# Replacements in a nanobody modelled against a chagasin domain protein

The target was the proteinase inhibitor I42 chagasin domain-containing protein from Methylocystis.

Target sequence: MVREMAIAALLLASPALADETLRLRPGASTTLRLSETPSTGYTWRLDTAASAGLDHLQIVDGGHQRGKNLPGAPGQRLWTLRARTPGTATIRFAYQRPWEPDPVETRAVVVEISP

Starting nanobody, numbered sequentially along the chain: QVQLVETGGGLVQPGGSLRLSCTASGFTFDDYAMNWVRQAPGKGLEWLSGITGGGDITYYADSVKGRFTISRDNAKNTLYLQMNSLQPDDTAVYFCAKGYLVYDGGGWGFGAFDYWGQGTQVTVSS

A model of the two together, with the target as the first chain:
């Protein structure tokens, strides 16, 4: 399972393995939903410096979608990924407050794009 | 019906400041990213800045980074652009736009915008 991605992930990414691997054809799209509670100050950000192969994608920050209209209820950050060209991208997201230097959580998503 | 109305434009001397406002109606304002774009005379559209629905993340084009500040007041359904150190090249019609923030491998910018305001003229001249 990891074989077809091992070289690209190891050559382009940090030693951490992907939390999710997606397979798309060029022109296809999918939406990632990452749980967040912005009232705590934490939001998901795209970490472009830690990512690789992003030129194969278009990434849309769809913002926060509220779940329930209840105090403290989590919502979701929506990220639409549109595959542009064949290749492999490793997308890294960071869950953090903008005034703090370090994230409290990270997520790695590998996108394999092939005909 | 979505409406966006920009105000706050005008004539300002080089080095001056202006604050633009954009009042939104017809949609749940804090659910959507908002953007400022401009069009100088005889030029295409230039994306300047975007802000997420909650106001938690802001993005800037290199041409305005450090001089312009985007903000929003979700209780008033209003988007703002504070413009400092204005120069003659900043002369343009400024629009607020409802749309998505997009990263395309080369930087943040805009994708397809759903709606635009009518714009407000900013003129920087001595």
């Amino acid at each position: 399972m990891v074989r077809e991605m091992a070289i690209a992930a190891l050559l382009l990414a940090s030693p951490a393995l992907a939390d999710e691997t997606l397979r798309l054809r060029p022109g296809a799209s999918t939406t990632l939903r990452l749980s967040e509670t912005p009232s705590t100050g934490y939001t998901w950000r795209l970490d472009t410096a830690a990512s690789a192969g992003l030129d194969h994608l278009q990434i849309v920050d769809g913002g926060h979608q509220r779940g329930k209209n209840l105090p403290g209820a989590p919502g979701q950050r929506l990220w639409t990924l549109r595959a542009r060209t064949p290749g492999t991208a490793t997308i890294r997201f960071a869950y953090q407050r903008p005034w703090e230097p370090d994230p409290v959580e990270t997520r790695a998503v590998v996108v394999e794009i092939s005909p | 019906q979505v409406q966006l109305v920009e105000t706050g434009g005008g004539l300002v001397q080089p080095g001056g400041s202006l604050r633009l406002s954009c009042t939104a109606s017809g949609f749940t304002f804090d659910d959507y990213a908002m953007n400022w774009v401009r069009q100088a005379p005889g030029k295409g559209l230039e994306w300047l800045s975007g802000i997420t629905g909650g106001g938690d993340i802001t993005y800037y084009a290199d041409s305005v980074k450090g001089r312009f500040t985007i903000s929003r007041d979700n209780a008033k359904n209003t988007l703002y652009l504070q413009m400092n150190s204005l120069q003659p090249d900043d002369t343009a019609v400024y629009f607020c736009a409802k749309g998505y923030l997009v990263y395309d491998g080369g930087g943040w910018g805009f994708g397809a915008f759903d709606y635009w305001g009518q714009g407000t003229q900013v003129t920087v001249s001595s």

All structures and binding effects described here were computed, and none was measured.

1. The first candidate made Asp30Lys, Tyr103Trp and Trp108Ser in the starting nanobody, and computed binding went down. In this parent sequence, binder Asp30 formed a salt bridge with target Arg66, Tyr103 lay against target Leu46, Thr48 and Leu54, and Trp108 met target Leu46 and Asp61. The candidate could not be placed reliably, so charge repulsion, crowding by the larger ring and lost packing were only possible explanations.

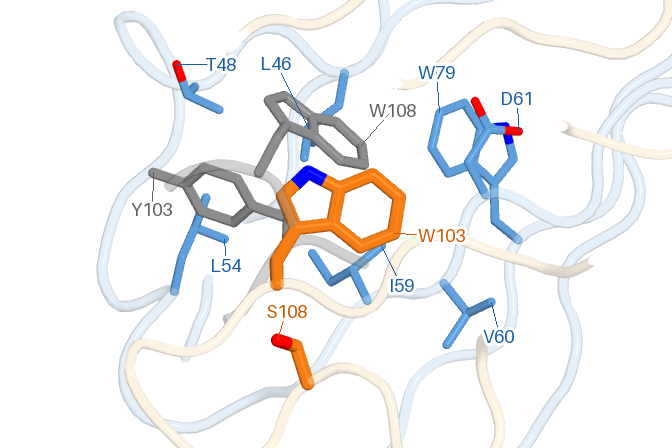
Tyr103Trp and Trp108Ser overlaid on the parent pose near target Leu46, Leu54 and Asp61, with old side chains gray, new ones orange and target residues blue. Here and below, any dashes link polar atoms that lie close in one sampled model; the discussion ignores those that don't recur across predictions.

2. With Ile57Leu and Trp108Arg, predicted affinity was lower than for the parent sequence. Binder Ile57 had rested against target Arg45, and no dependable complex showed what leucine did there. Arginine at binder position 108 may have been a poor substitute for a broad ring beside target Leu46, but the replacements were not tested separately.

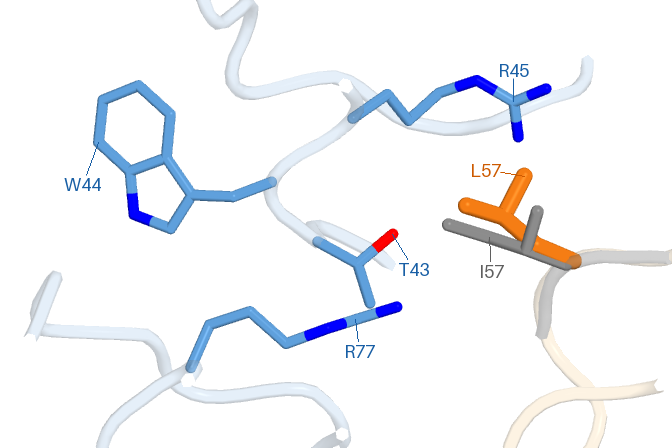
Ile57Leu overlaid on the parent pose beside target Thr43, Trp44 and Arg45.

3. Tyr103Phe with Asp104Gly weakened the modelled interaction and left the binding geometry uncertain. Phenylalanine lacked the hydroxyl of binder Tyr103, while glycine may have loosened the loop where Asp104 had made a backbone hydrogen bond with target Arg84. The starting nanobody remained the parent sequence.

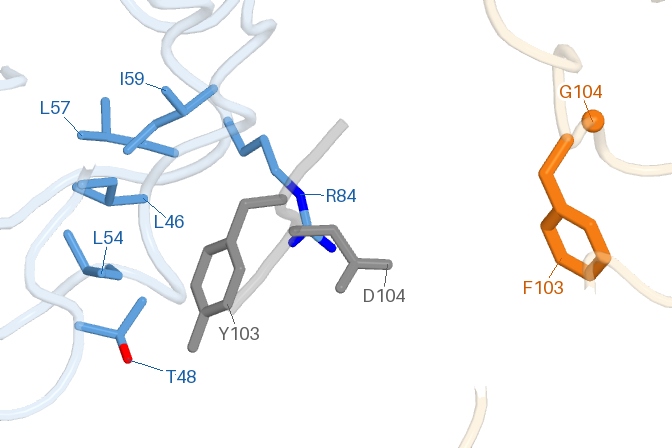
Tyr103Phe and Asp104Gly superimposed on the parent pose, with target Leu46, Leu54 and Arg84.

4. Asp56Leu was tried alone, and predicted affinity increased greatly. In the binder's CDR2 loop, aspartate had touched and hydrogen-bonded to target Thr43 and formed a salt bridge with Arg77. Leucine gave up those polar bonds and nestled against target Pro38, Gly41 and Thr43, suggesting that this patch favored nonpolar packing over charge pairing. Elsewhere, binder Tyr100 gained contact with target Gly62, while binder Tyr59 and Trp108 lost theirs with target Asp61. This candidate became the parent sequence.

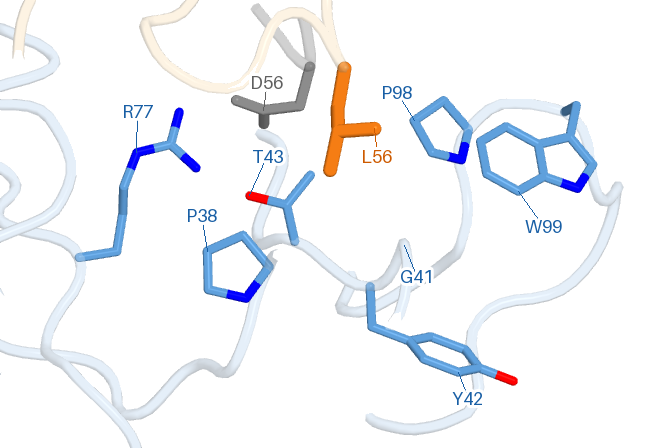
Asp56Leu among target Pro38, Gly41, Thr43 and Arg77.

5. Combining Leu56Asp, Tyr100Asn and Asp114Ala lowered predicted affinity. Binder Asp56 regained its salt bridge with target Arg77 but sat near target Glu36, whose like charge may have offset the benefit. Binder Asn100 still touched target Val60 without reaching Gly62 as tyrosine had, and position 114 had no persistent contact either way. Binder Tyr59 and Trp108 recovered their contacts with target Asp61, while binder Ile57 lost its packing against target Thr43.

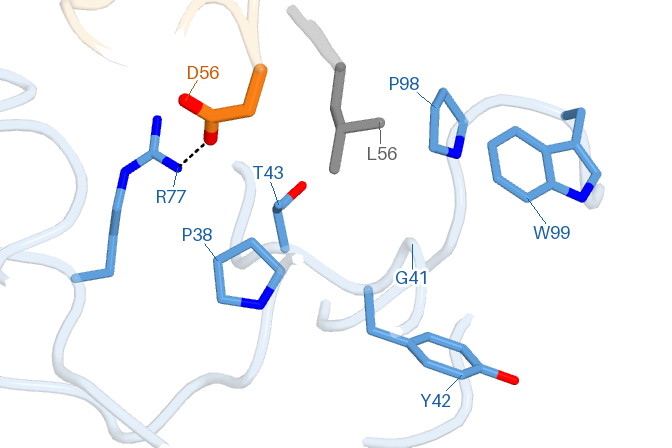
Leu56Asp beside target Pro38, Thr43 and Arg77.

6. After Thr52Glu, Ile57His and Tyr103Thr, computed binding went down sharply, and no reliable complex emerged. Binder Thr52 had only grazed target Asp61 and Arg77, whereas Ile57 had leaned on target Thr43 and Arg45. Threonine at binder position 103 was probably too small to cover target Leu46, Thr48 and Leu54, although the added polarity in CDR2 could also have contributed.

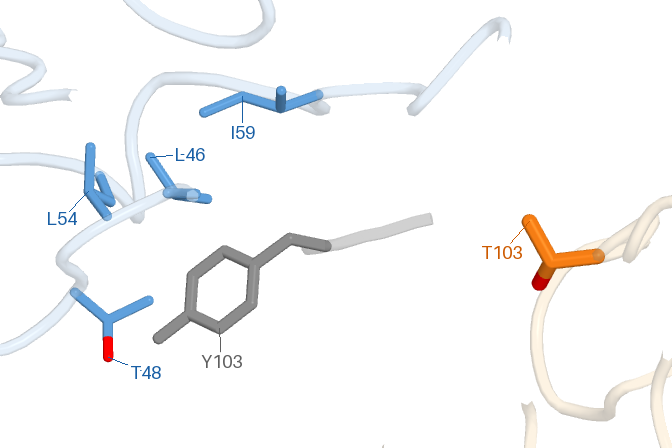
Tyr103Thr overlaid on the parent pose near target Leu46, Thr48 and Leu54.

7. Leu56Asp paired with Asp114Gly made the modelled interaction much weaker. Binder Asp56 again bonded to target Thr43 and Arg77 at the expense of leucine's contacts with Pro38 and Gly41, and binder Ile57 lost touch with Thr43. Since binder position 114 had no lasting target contact, losing leucine was the likelier cause, though glycine could have altered the CDR3 loop.

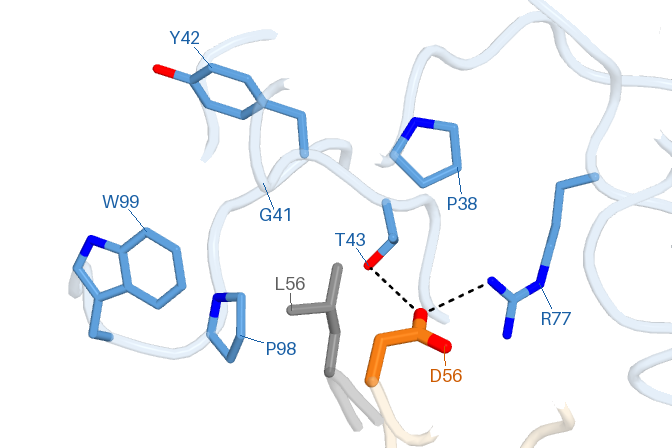
Leu56Asp with target Pro38, Gly41, Thr43 and Arg77.

8. For Tyr100Pro, Leu101Ala and Tyr103Leu, predicted affinity was far lower. In the parent sequence, binder residues 101 and 103 made backbone hydrogen bonds with the backbone of Asp61 and Ile59 in a target strand. Proline may have distorted this pairing, and removing the tyrosine rings may have cost packing around target Val60 and Leu46. The candidate's placement was too uncertain to tell.

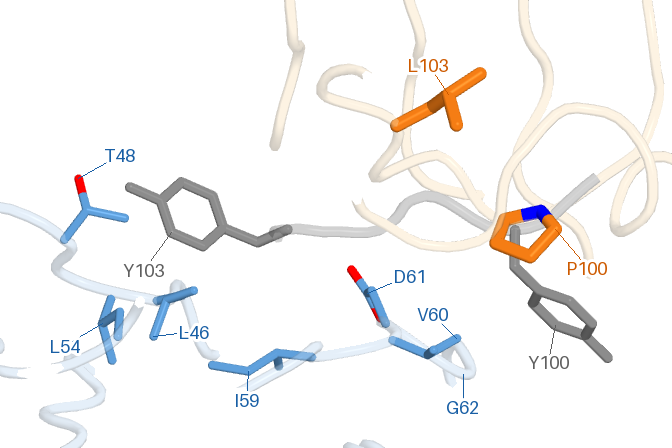
Tyr103Leu and Tyr100Pro superimposed on the parent pose, with target Leu46, Ile59, Val60 and Gly62.

9. Leu56Asp and Gly109Phe together decreased predicted affinity greatly, with no trustworthy bound structure. Losing leucine's fit against target Pro38, Gly41 and Thr43 was a plausible cause, as in candidate 7. Binder Gly109 had no regular target contact, but a bulky ring there might have changed the loop's shape.

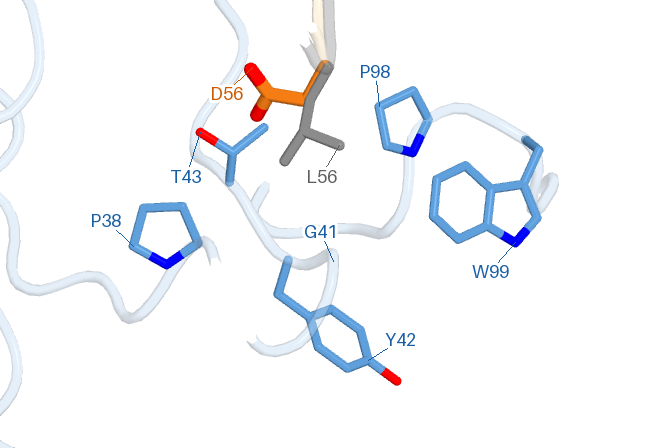
Leu56Asp overlaid on the parent pose beside target Pro38, Gly41 and Thr43.

10. Asp104Ile left computed binding essentially unchanged. The binder exchanged a backbone hydrogen bond with target Arg84 for packing against Gln58 and Arg84. These polar side chains have carbon stretches that an isoleucine can lie against, so the exchange may have been roughly even. The replacement was not carried forward.

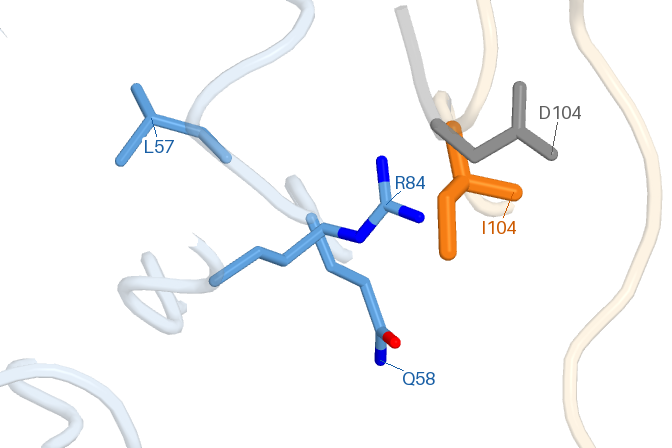
Asp104Ile next to target Leu57, Gln58 and Arg84.

11. With Thr52Ile and Asp104Tyr, the modelled interaction got stronger. In place of aspartate's backbone hydrogen bond, binder Tyr104 lay against target Gln58 and Arg84 and hydrogen-bonded to Arg84. Binder Ile52 brushed target Thr43 as well as Asp61 and Arg77, and nearby Leu56 gained contact with target Trp99. Either replacement could have helped, and both entered the parent sequence.

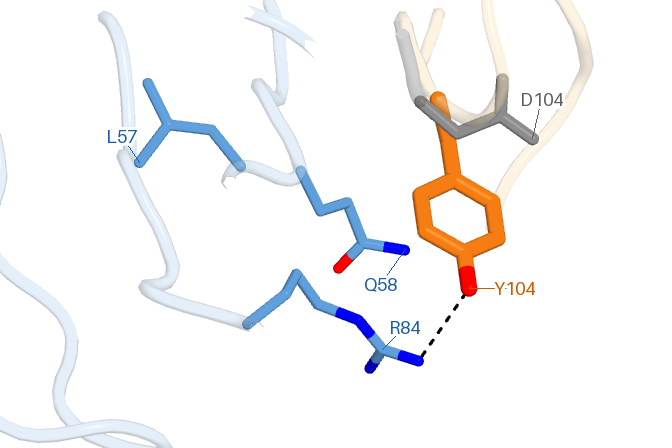
Asp104Tyr beside target Leu57, Gln58 and Arg84.

12. Leu101His, Tyr104Asp and Phe113Met sent computed binding steeply down. Binder His101 kept the backbone bond to target Asp61, Asp104 had only a backbone bond with target Arg84, and position 113 remained without a stable contact. The nanobody also shifted: its Asp30 and Asp31 lost their salt bridges with target Arg66, and Asp31 instead engaged target Gly63, His64 and Arg77. Binder Leu56 lost contact with target Gly41, so the cost may have been spread across the interface.

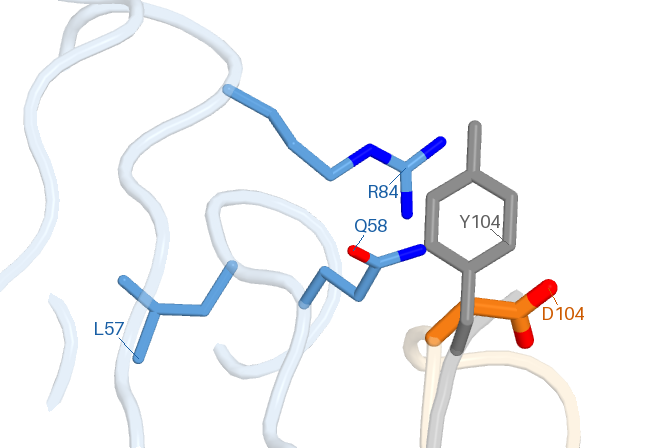
Tyr104Asp with target Leu57, Gln58 and Arg84.

13. The next candidate carried only Leu101His and Tyr104Asp, and its predicted affinity was much lower than that of the parent sequence. Phe113Met was therefore unnecessary for a large drop. Tyrosine's packing against target Gln58 and Arg84 was presumably lost, but the complex was too uncertain to establish new contacts.

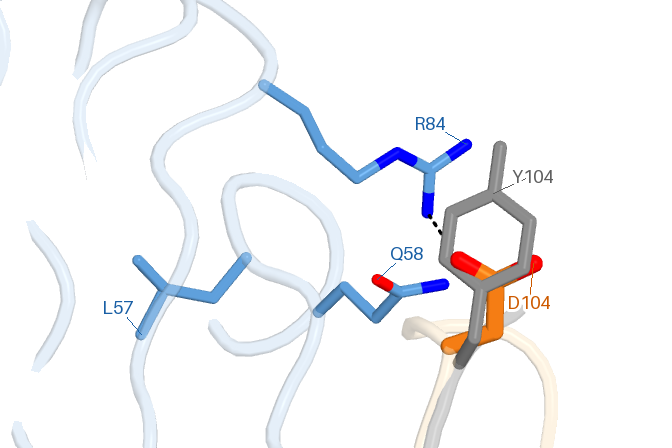
Tyr104Asp near target Leu57, Gln58 and Arg84.

14. Val102Ile made no appreciable difference to predicted affinity. Both binder side chains rested on target Gln58 and Val60. Each is nonpolar and branches close to the backbone, a shape suited to extended strands, and the extra carbon apparently added little. The parent sequence kept valine.

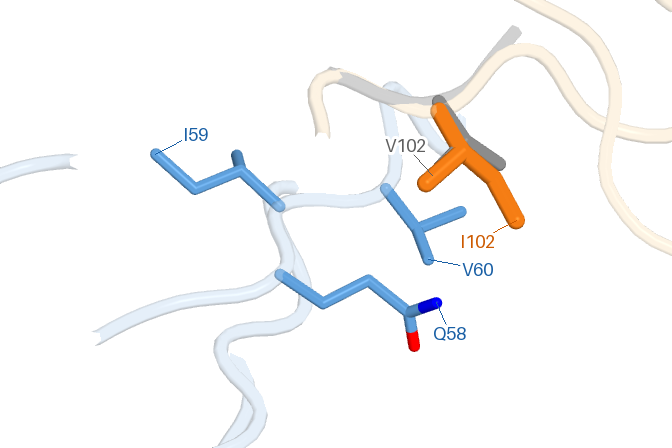
Val102Ile along target Gln58, Ile59 and Val60.

15. Under Tyr104Asp and Phe113Met, the modelled interaction stayed about as strong, and the parent sequence was retained. Binder Asp104 traded tyrosine's contacts with target Gln58 and Arg84 for a backbone bond with Arg84, while Met113 had no consistent target partner. Unless methionine compensated indirectly, Tyr104 was dispensable here. This suggested a role for Ile52 in candidate 11 and for His101 in candidates 12 and 13.

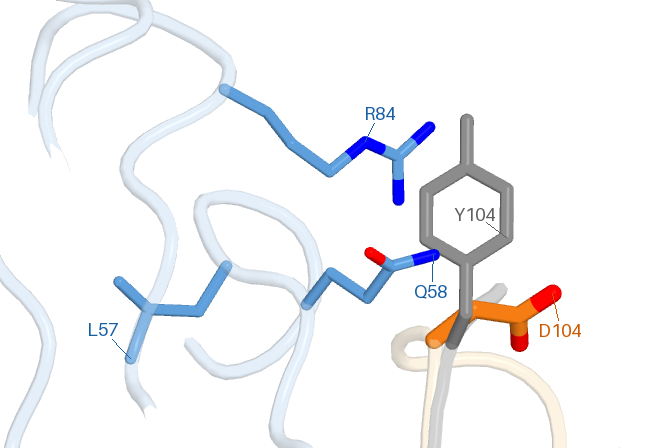
Tyr104Asp alongside target Leu57, Gln58 and Arg84.

16. When Leu101His was paired with Phe110Pro, predicted affinity decreased sharply and the nanobody could not be positioned reliably. Binder Leu101 had bonded to target Asp61 through its backbone, which histidine could also do, and Phe110 had no sustained target contact. Those contacts did not explain the loss.

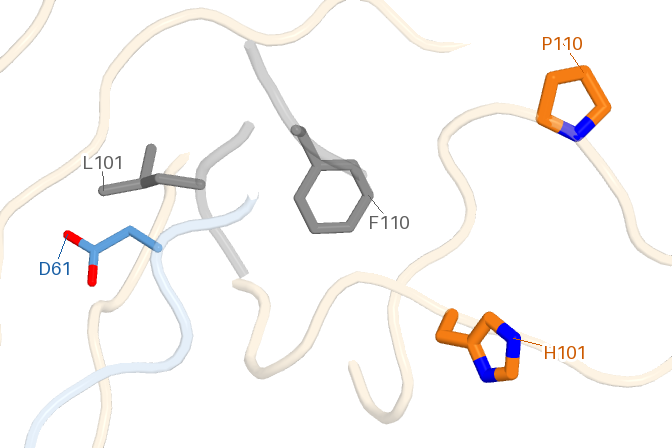
Leu101His and Phe110Pro overlaid on the parent pose, with target Asp61.

17. Leu101His, Tyr104Asp and Phe110Pro were made together, and computed binding went up. Binder His101 preserved the backbone bond with target Asp61, Asp104 only skimmed target Leu57 and Arg84, and Pro110 made no lasting contact. Binder Trp108 regained packing against target Asp61, while Tyr100 and Vfor102 lost contact with target Gly62 and Val60, respectively. These changes did not readily explain the gain. Since the pairs in candidates 13 and 16 had fared badly, the replacements seemed to depend on one another, perhaps through loop shape. All three passed into the parent sequence.

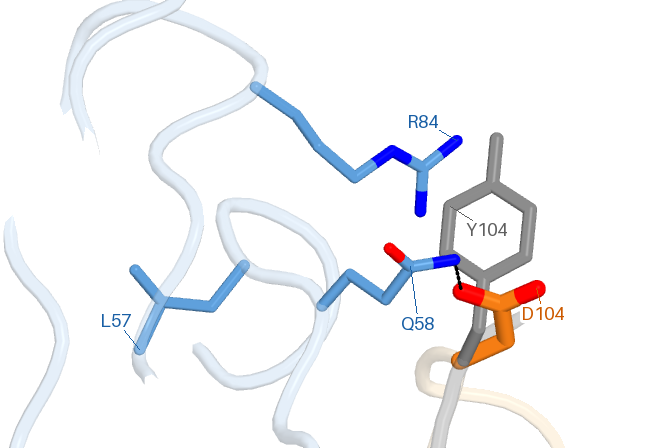
Tyr104Asp shown with target Leu57, Gln58 and Arg84.

18. Tyr103Phe on its own made the modelled interaction far weaker, leaving no dependable bound arrangement. Binder Tyr103 had sat against target Leu46, Thr48 and Leu54 and paired its backbone with that of Ile59. Phenylalanine could in principle do both, so the result pointed to the missing hydroxyl, although the contacts did not reveal its role.

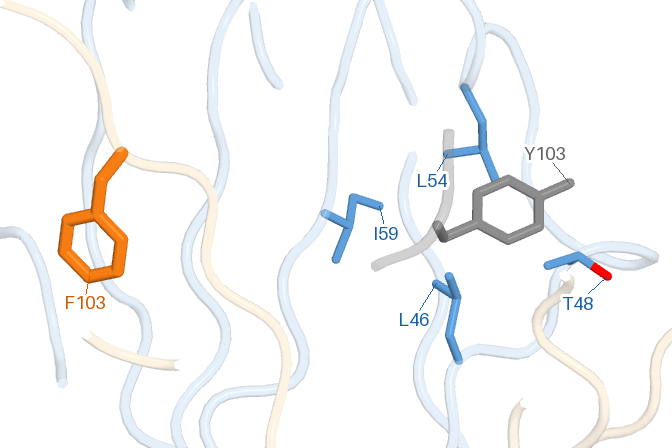
Tyr103Phe superimposed on the parent pose among target Leu46, Thr48, Leu54 and Ile59.

Candidate 17 was the best overall, with a confidently modelled interface and far higher predicted affinity than the starting nanobody. It carried Thr52Ile, Asp56Leu, Leu101His and Phe110Pro, with position 104 back at aspartate.

Final sequence: QVQLVETGGGLVQPGGSLRLSCTASGFTFDDYAMNWVRQAPGKGLEWLSGIIGGGLITYYADSVKGRFTISRDNAKNTLYLQMNSLQPDDTAVYFCAKGYHVYDGGGWGPGAFDYWGQGTQVTVSS

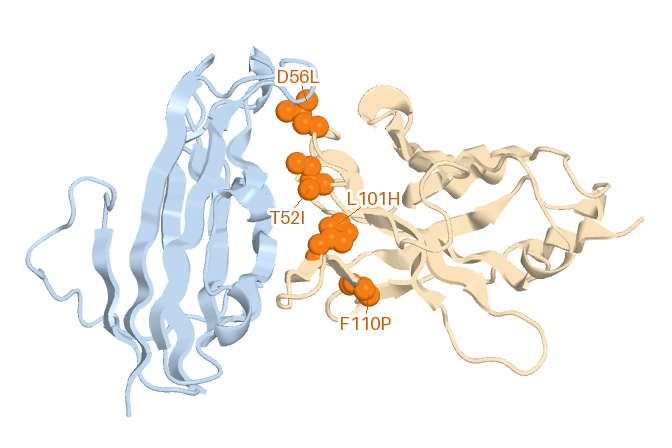
The whole final complex, with the target pale blue, the binder pale orange and side chains that differ from the start as orange spheres.

Against this target, the predictions favored a nonpolar leucine at binder position 56, which in the final complex touched target Pro38, Gly41, Thr43, Pro98 and Trp99. They also favored tyrosine specifically at binder position 103, against target Leu46, Thr48 and Leu54, within a CDR3 backbone paired to target Ile59 and Asp61.

Around these anchors, the binder's acidic Asp30 and Asp31 paired with target Arg66, Ile57 lay against target Thr43 and Arg45, and Tyr59 hydrogen-bonded to target Asp61. The binder's aromatic Tyr100 covered target Val60, and Trp108 met target Leu46, Asp61 and Trp79, though none of these supporting residues was tested alone. Binder position 102 accepted valine or isoleucine, and position 104 tolerated aspartate, isoleucine or tyrosine, depending on the rest of the loop.

The predictions disfavored aspartate at binder position 56 despite its salt bridge, and every candidate that replaced Tyr103 or Trp108. They favored His101 only in company with both Asp104 and Pro110, which argued for keeping those binder residues as a set.